Substitutions in a minibinder against PARP15

The target was protein mono-ADP-ribosyltransferase PARP15-like isoform X2, from Euteleostomi.

Target sequence, possibly a single domain: MEVRNNHQNNEKRLFHGTSEDTVPIINESGFNRSYAGKNAAYYGNGSYFAVKADYSAQDTYSKPNANGEKFMYLCRVLTGDYTKGQANMIAPPPKGGSGVHMYDSVVDDKIPPSMFIVFHDTQAYPEYLITFK

Starting binder sequence: MELRLDVGSFVVEAKVDNPKIMFEFLDFVAEKIHRPDNEEERQKKMEKLTKEFVKDLEKKGRKYSISVIFRSRDGSFERFYVFKIQ

Co-folded model of the target and the binder:
């Protein structure tokens, strides 16, 4: 068993916008690999989490239902050591050397980062379901 | 704008008169929230953060209208707040 980065010091609370029909899936199964693949985007098929609530609140991410209600999660995300992402990733890159140790997440090109992408289903945990209108 | 935060065993419901204030509150919570040891601490922490956020708005001279309900999911607890600066 390898020692990863200090997990307790390497977490963030980040937002994830979603549609009404995925809420039960996330509540039941979290952000598992099956869910992550449904919304693959520029950085590949990980799970995407925004630093700011208003970013996740965009209709593209928090899709309104028939009553105009929108949904997002505030999540505990184990971001750990991170690096800039590249297109079409299936896993974070190695930290160097033989690739025994990988980065824990990747980020967008913003400084500071505006979005984190994780690729393992134990890295993200929904803590608060946010319904807004 | 209406907001509902579902925190497992309790729910926070709020009505705010400005969507920007809602997003500022959510960002404030994300920055300040720590994993509590139990659900009673989680509820108390959320109430404390709500009061801190309101105080911060008042200190900055921001005008707002917020009503907030903290409600347990099983119906055993309910606490109602109205915050109004005009």

All structures and binding outcomes here were estimated computationally, and none has been measured.

The first candidate put leucine in place of the binder's Val12. Benchmarked against the template, meaning the best design so far, it ranked about equally for predicted binding. This position on the second strand made no steady target contact with either side chain, so the extra carbon presumably had little to act on. Val12 stayed.

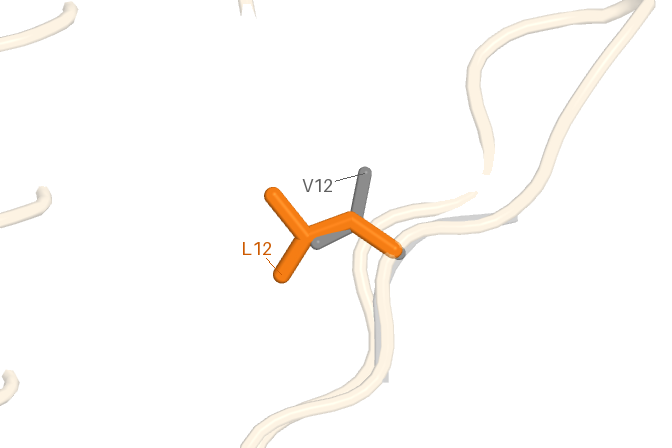
Leucine in place of Val12, with the old side chain gray and the new one orange; target residues, blue in these close-ups, are too distant to appear. In every panel, a dashed line is a polar contact in that particular model; the text goes by what most predictions agree on, which may be fewer bonds.

Histidine in place of Arg4 and valine in place of Ala30 were checked together in silico, and looked like a major downgrade. In the template, Arg4 on the first strand shared a backbone hydrogen bond with target Thr131, while Ala30 on the first helix rested against target Phe15. The candidate could not be docked reliably and was dropped. Branched valine is a poorer helix former than alanine, but either substitution could have been responsible.

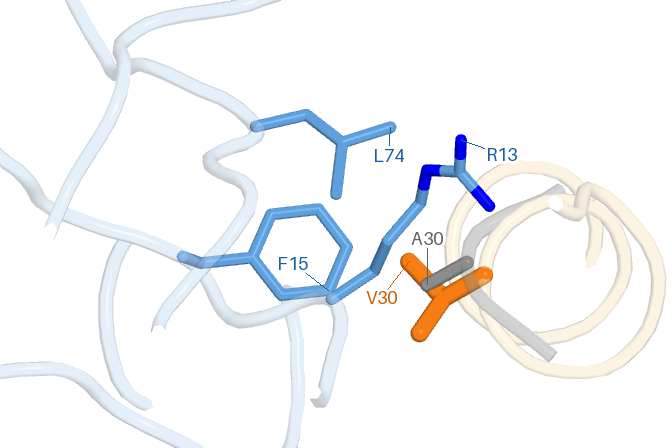
Valine in place of Ala30, near target Arg13, Phe15 and Leu74.

With asparagine in place of Glu2 and tyrosine in place of Ala30, the modelled association seemed to deteriorate. Asn2 kept the backbone hydrogen bond to target Lys133. Tyr30 reached beyond target Phe15 to Arg13, Leu74, Cys75 and Tyr128, and made hydrogen bonds to Glu127 and the nearby target backbone. However, binder Asp6 lost its backbone bond to target Leu129, and binder Leu26 came off Phe15. The new contacts may have come at the expense of the existing fit, and the pair was discarded.

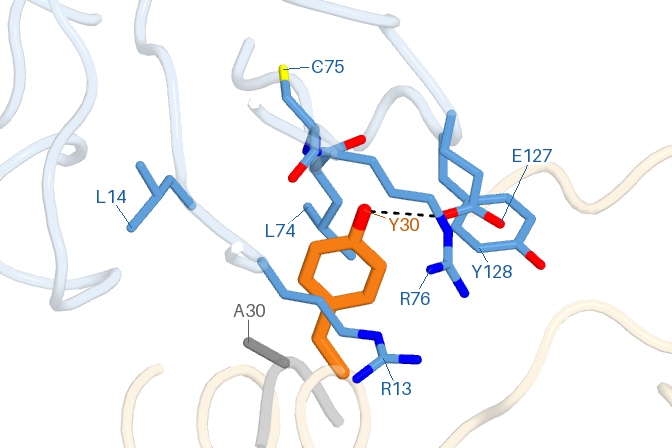
Tyrosine in place of Ala30, among target Arg13, Leu74, Cys75, Glu127 and Tyr128.

With methionine in place of Ala30 as the only substitution, the binder was predicted to bind worse. The longer side chain touched target Arg13 and Leu74 as well as Phe15, while binder Met46 lost its contact with target Tyr128. Filling more space was evidently not enough, perhaps because a flexible chain costs something to hold still. Alanine stayed.

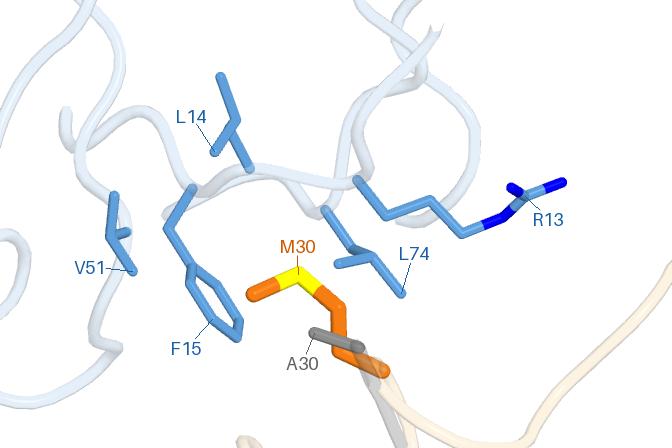
Methionine in place of Ala30, beside target Arg13, Phe15 and Leu74.

With arginine in place of Met1 and glutamate in place of Pro19, the predicted complex seemed more tightly bound. Met1 had lain against target Lys133; Arg1 only grazed it, though binder Glu2 now packed there. Position 19 on the first helix had no steady target contact before or after. The contacts explain little of the gain, and neither substitution can take sole credit. Both entered the template.

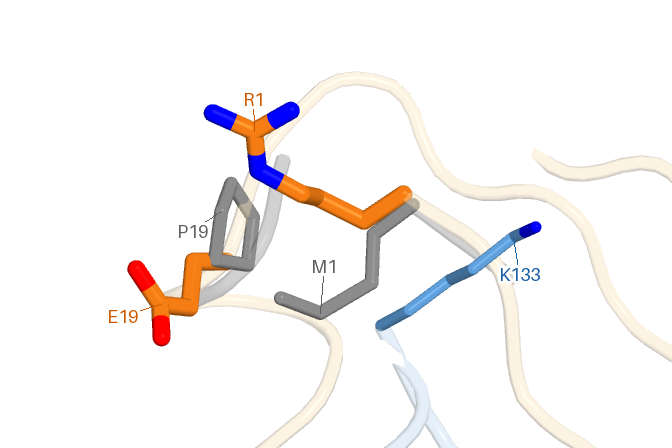
Arginine in place of Met1 and glutamate in place of Pro19, with target Lys133.

Benchmarked against this new template, a candidate with proline in place of Leu5 and leucine in place of Asp6 ranked far lower for predicted binding. Leu5 had lightly touched target Leu129 and Ile130, and Asp6 had bonded to the Leu129 backbone. No trustworthy binding arrangement emerged, and the pair was rejected. Proline lacks a backbone NH and restricts the chain's geometry, so it may have distorted the pairing strand, although it was not tested alone.

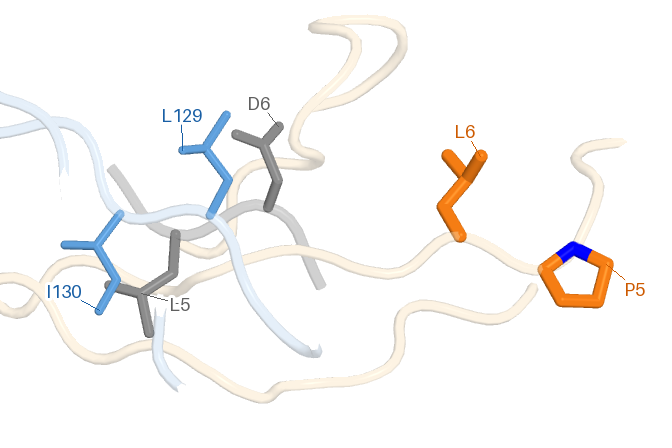
Proline in place of Leu5 and leucine in place of Asp6, overlaid on the template's pose beside target Leu129 and Ile130.

Phenylalanine in place of Leu26 with proline in place of Arg35 looked like a large downgrade in silico. Phe26 kept leucine's contacts from the first helix to target Phe15, Ala53 and Ile130, and added Phe132. In the loop after that helix, Pro35 removed a positive charge near target Arg13 and Arg76 and packed against both. Those changes sound helpful, so the contacts do not explain the result; a crowded ring or a stiffened loop might. Neither was kept.

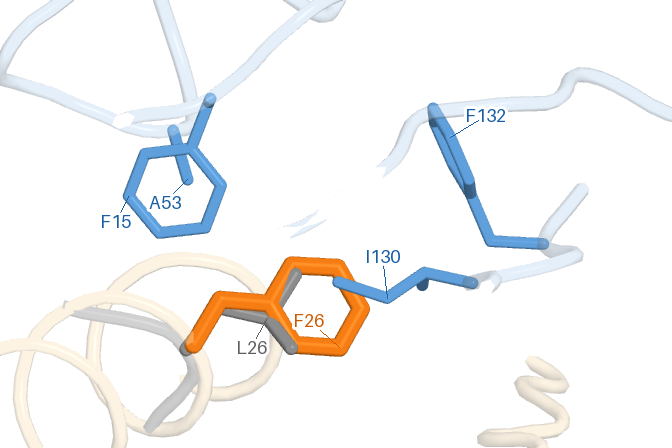
Phenylalanine in place of Leu26, surrounded by target Phe15, Ala53, Ile130 and Phe132.

With serine in place of Arg4, the computed association seemed to weaken. The backbone hydrogen bond to target Thr131 survived, as it needs no particular side chain, but binder Glu2 stopped packing against target Lys133. Arginine may have helped steady this part of the strand in a way the short serine could not, and it was retained.

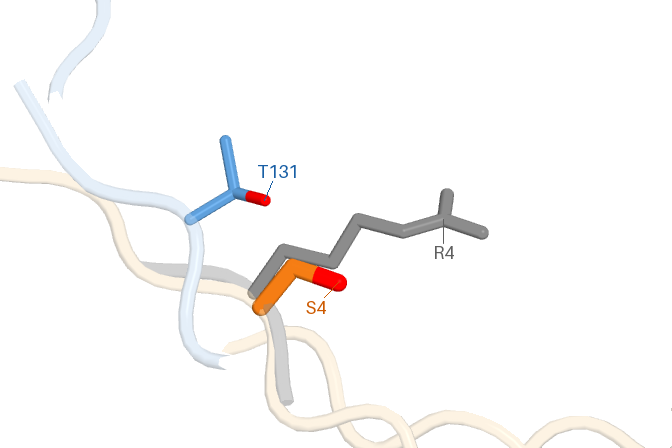
Serine in place of Arg4, next to target Thr131.

With phenylalanine in place of Val7 and aspartate in place of Arg35, the model suggested that the binder bound better. Phe7 took over valine's contact with target Tyr128, offering it a broader, aromatic surface. Asp35 replaced like-charge repulsion with salt bridges to target Arg13 and Arg76, despite lying near target Glu127. Binder Ile33 also gained a backbone hydrogen bond to Arg13, and binder Arg1 engaged target Lys133. Both substitutions made chemical sense and joined the template, with their separate contributions unknown.

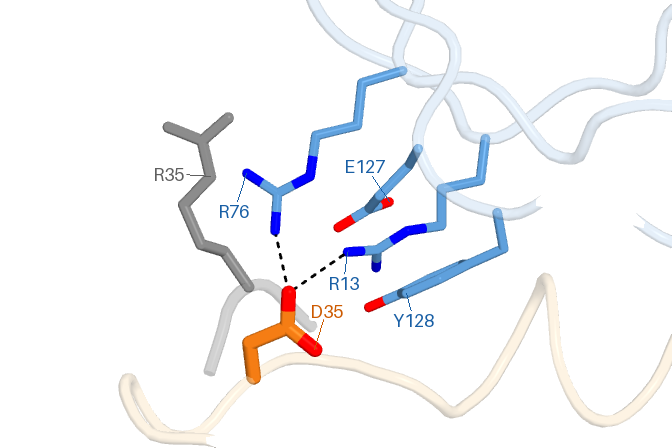
Aspartate in place of Arg35, with target Arg13, Arg76, Glu127 and Tyr128.

With glutamine in place of Phe23 and proline in place of Ile33, the predicted complex seemed much more loosely bound. From the first helix, Phe23 had covered target Ala53, Asp54, Ala57 and Phe132, whereas Gln23 reached only Asp54. Pro33 kept the loop's backbone bond to target Arg13 but lost isoleucine's packing on Arg13 and Tyr128, and the binder shifted. Giving up hydrophobic contact in both places probably outweighed the new loop contacts. The pair was set aside.

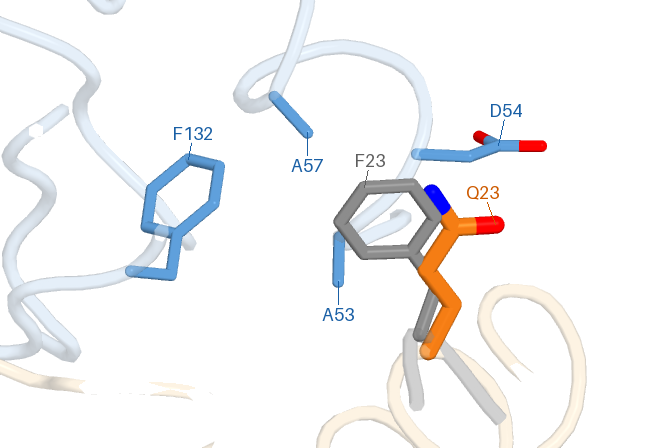
Glutamine in place of Phe23, facing target Ala53, Asp54, Ala57 and Phe132.

A candidate with phenylalanine in place of Ala30 and glutamine in place of Asp35 ranked about level with the template for predicted binding. Phe30 extended alanine's contacts with target Phe15 and Leu74 to include Tyr128 and Ile130. Gln35 gave up the salt bridges, and binder Ile33 lost its packing. Gains and losses may have cancelled, or both may have been small. Position 30 could evidently accommodate a ring in this setting, but the template stayed unchanged.

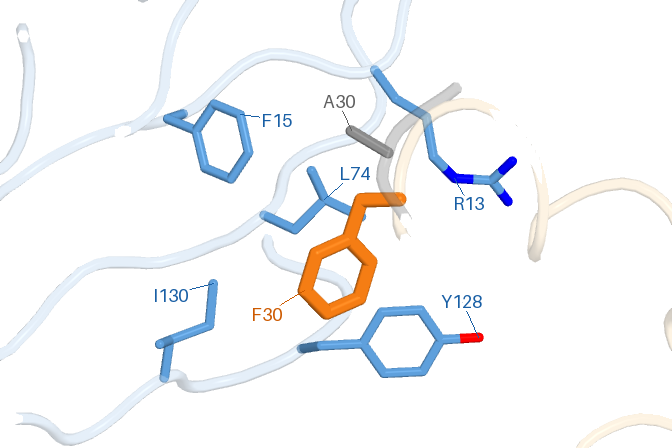
Phenylalanine in place of Ala30, with target Arg13, Phe15, Leu74, Tyr128 and Ile130.

Checked in silico, glutamine in place of Leu3 looked like a severe downgrade. Leu3 had only brushed target Ile130, Thr131 and Phe132, yet with Gln3 making no steady contact, the binder moved. Its Arg1 and Glu2 lost their hydrogen bonds to target Lys133. The leucine may have held the start of the strand in position, possibly through packing within the binder, and it stayed.

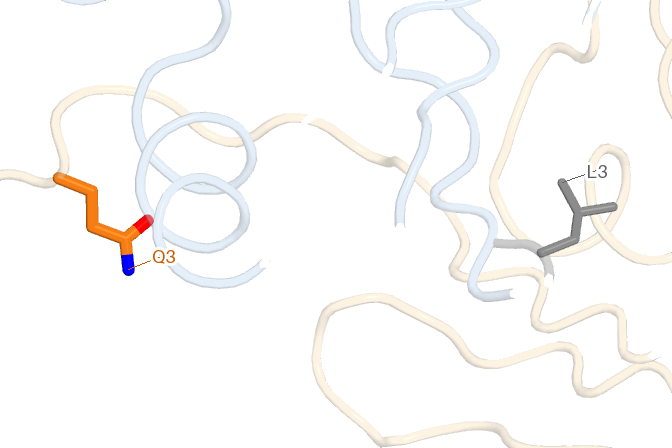
Glutamine in place of Leu3, with the old binder overlaid on the new pose and no target residue near enough to draw.

With glutamate in place of Asp35, the modelled association seemed to hold. Glu35 kept the negative charge but made only glancing contact with target Arg13, without aspartate's salt bridges to Arg13 and Arg76. Those bridges therefore seemed dispensable. The earlier gain may have owed more to removing Arg35 or adding Phe7. Asp35 remained.

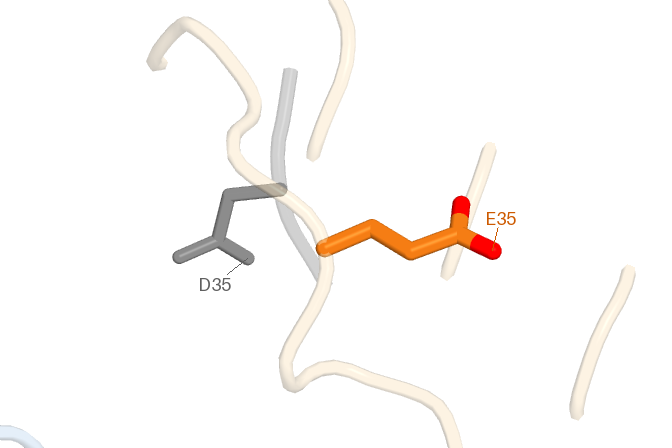
Glutamate in place of Asp35, with the old binder overlaid on the new pose and no target residue within drawing range.

With alanine in place of Leu3 and asparagine in place of Asp6, the binder was expected to bind far worse. Ala3 made no steady target contact, and Asn6 lost the backbone bond to target Leu129, merely skimming Tyr125 and Pro126. The binder shifted, and its Arg1 and Glu2 lost contacts with target Lys133. This resembled the Gln3 result and again suggested a need for leucine, though Asn6 may have contributed. Both were dropped.

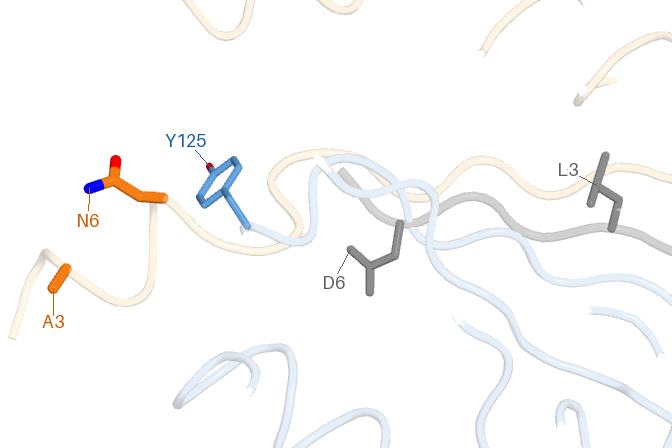
Alanine in place of Leu3 and asparagine in place of Asp6, with the old binder overlaid on the new pose near target Tyr125.

With isoleucine in place of Phe10, the computed complex seemed more tightly bound. Neither side chain made steady target contact from the second strand, but Met46 on the binder's second helix regained its packing against target Tyr128. The effect was presumably indirect: isoleucine suits strands and may have let the binder's core settle differently. Ile10 entered the template.

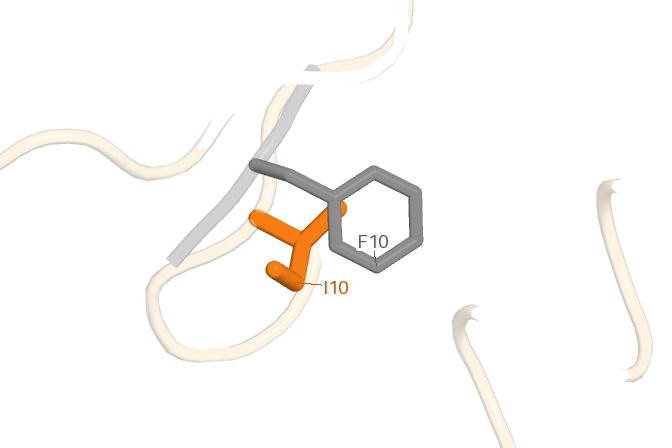
Isoleucine in place of Phe10, with no target residue close enough to show.

Benchmarked against the updated template, the candidate with alanine in place of Leu26 ranked far lower for predicted binding. Leucine had spanned target Phe15, Ala53 and Ile130, while alanine reached only Phe15. Binder Met46 also came off target Tyr128. As the only substitution, this was good evidence that the hydrophobic patch needed more than a methyl group to cover it. Leu26 stayed.

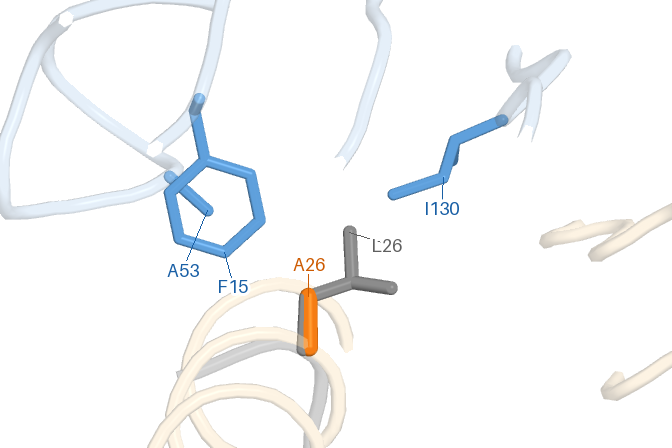
Alanine in place of Leu26, opposite target Phe15, Ala53 and Ile130.

Lysine in place of Glu2 together with alanine in place of Leu26 looked like a major downgrade in silico. Ala26 again lost target Ala53 and Ile130. Lys2 kept the backbone bond to target Lys133 but no longer packed against it. Since Ala26 alone had caused a large drop, the lysine's own effect could not be read. Neither was carried forward.

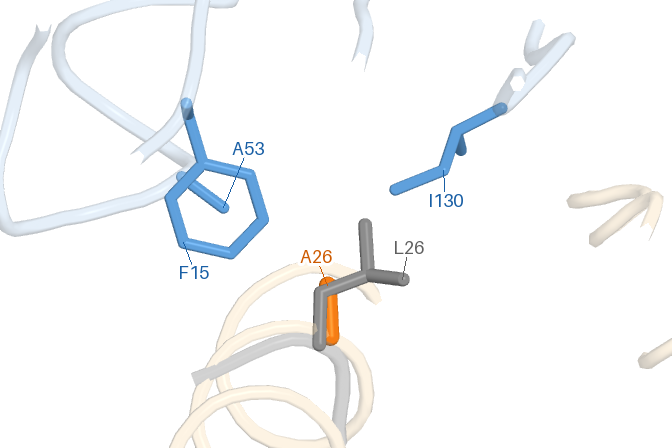
Alanine in place of Leu26 in the paired candidate, with target Phe15, Ala53 and Ile130.

With isoleucine in place of Ala14 and valine in place of Phe77, the predicted association seemed to deteriorate sharply. These positions, on the second and fourth strands, had no steady target contact in either design, and binder Glu2's lost packing on target Lys133 hardly explains so large a drop. Enlarging one side chain and shrinking another may have upset the binder's own fold. The pair was rejected.

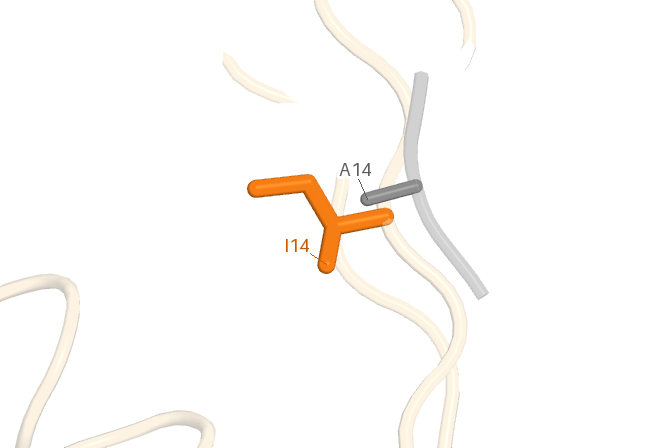
Isoleucine in place of Ala14, with no target residue near enough to appear.

With lysine in place of Glu2 and glutamate in place of Val11, the binder was predicted to bind worse. Lys2 again preserved the backbone bond to target Lys133 and lost the packing, perhaps because the positive charges repelled. Glu11, like valine, made no steady target contact, but it is less suited to a strand and could share the blame. The template was kept.

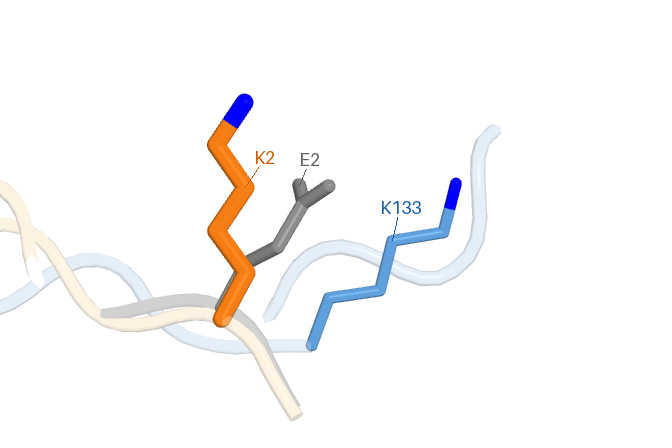
Lysine in place of Glu2, beside target Lys133.

The best design overall carried Arg1, Phe7, Ile10, Glu19 and Asp35. It ranked far above the start for predicted binding, and its interface was modelled with confidence.

Final binder sequence: RELRLDFGSIVVEAKVDNEKIMFEFLDFVAEKIHDPDNEEERQKKMEKLTKEFVKDLEKKGRKYSISVIFRSRDGSFERFYVFKIQ

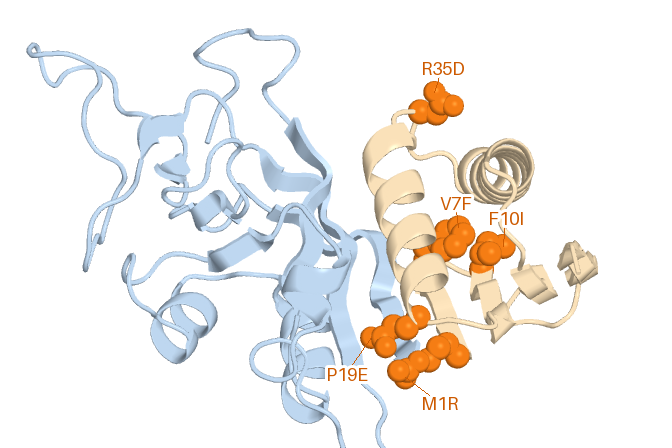
The whole final complex, with the target pale blue, the binder pale orange and the side chains that differ from the start as orange spheres.

For this target, the predictions favor a binder whose first strand pairs with the target's, through backbone hydrogen bonds from Glu2, Arg4 and Asp6 to target Lys133, Thr131 and Leu129. They favor keeping leucine at position 3 and the long arginine at position 4, with hydrophobic Phe7 and Met46 against target Tyr128.

On the first helix, they favor substantial hydrophobic side chains: Leu26 on target Phe15, Ala53 and Ile130, Phe23 across Ala53, Asp54, Ala57 and Phe132, and Met22 on Phe132. Binder Asp27 adds a hydrogen bond to the target Ala53 backbone. Alanine is enough at position 30, where no larger residue brought a predicted gain.

In the following loop, the favored design has Ile33 against target Arg13 and Tyr128, and no positive charge at position 35, where acidic and neutral polar residues appeared in equally ranked designs. In the final model it was binder Asp37 that formed the salt bridge with target Arg76.

The predictions argue most clearly against alanine at position 26 and glutamine at position 3. Proline in the pairing strand or the loop, and lysine at position 2, also warrant caution, though they were only tried alongside other substitutions. Positions away from the target deserve care too, since changes there moved predicted binding in both directions.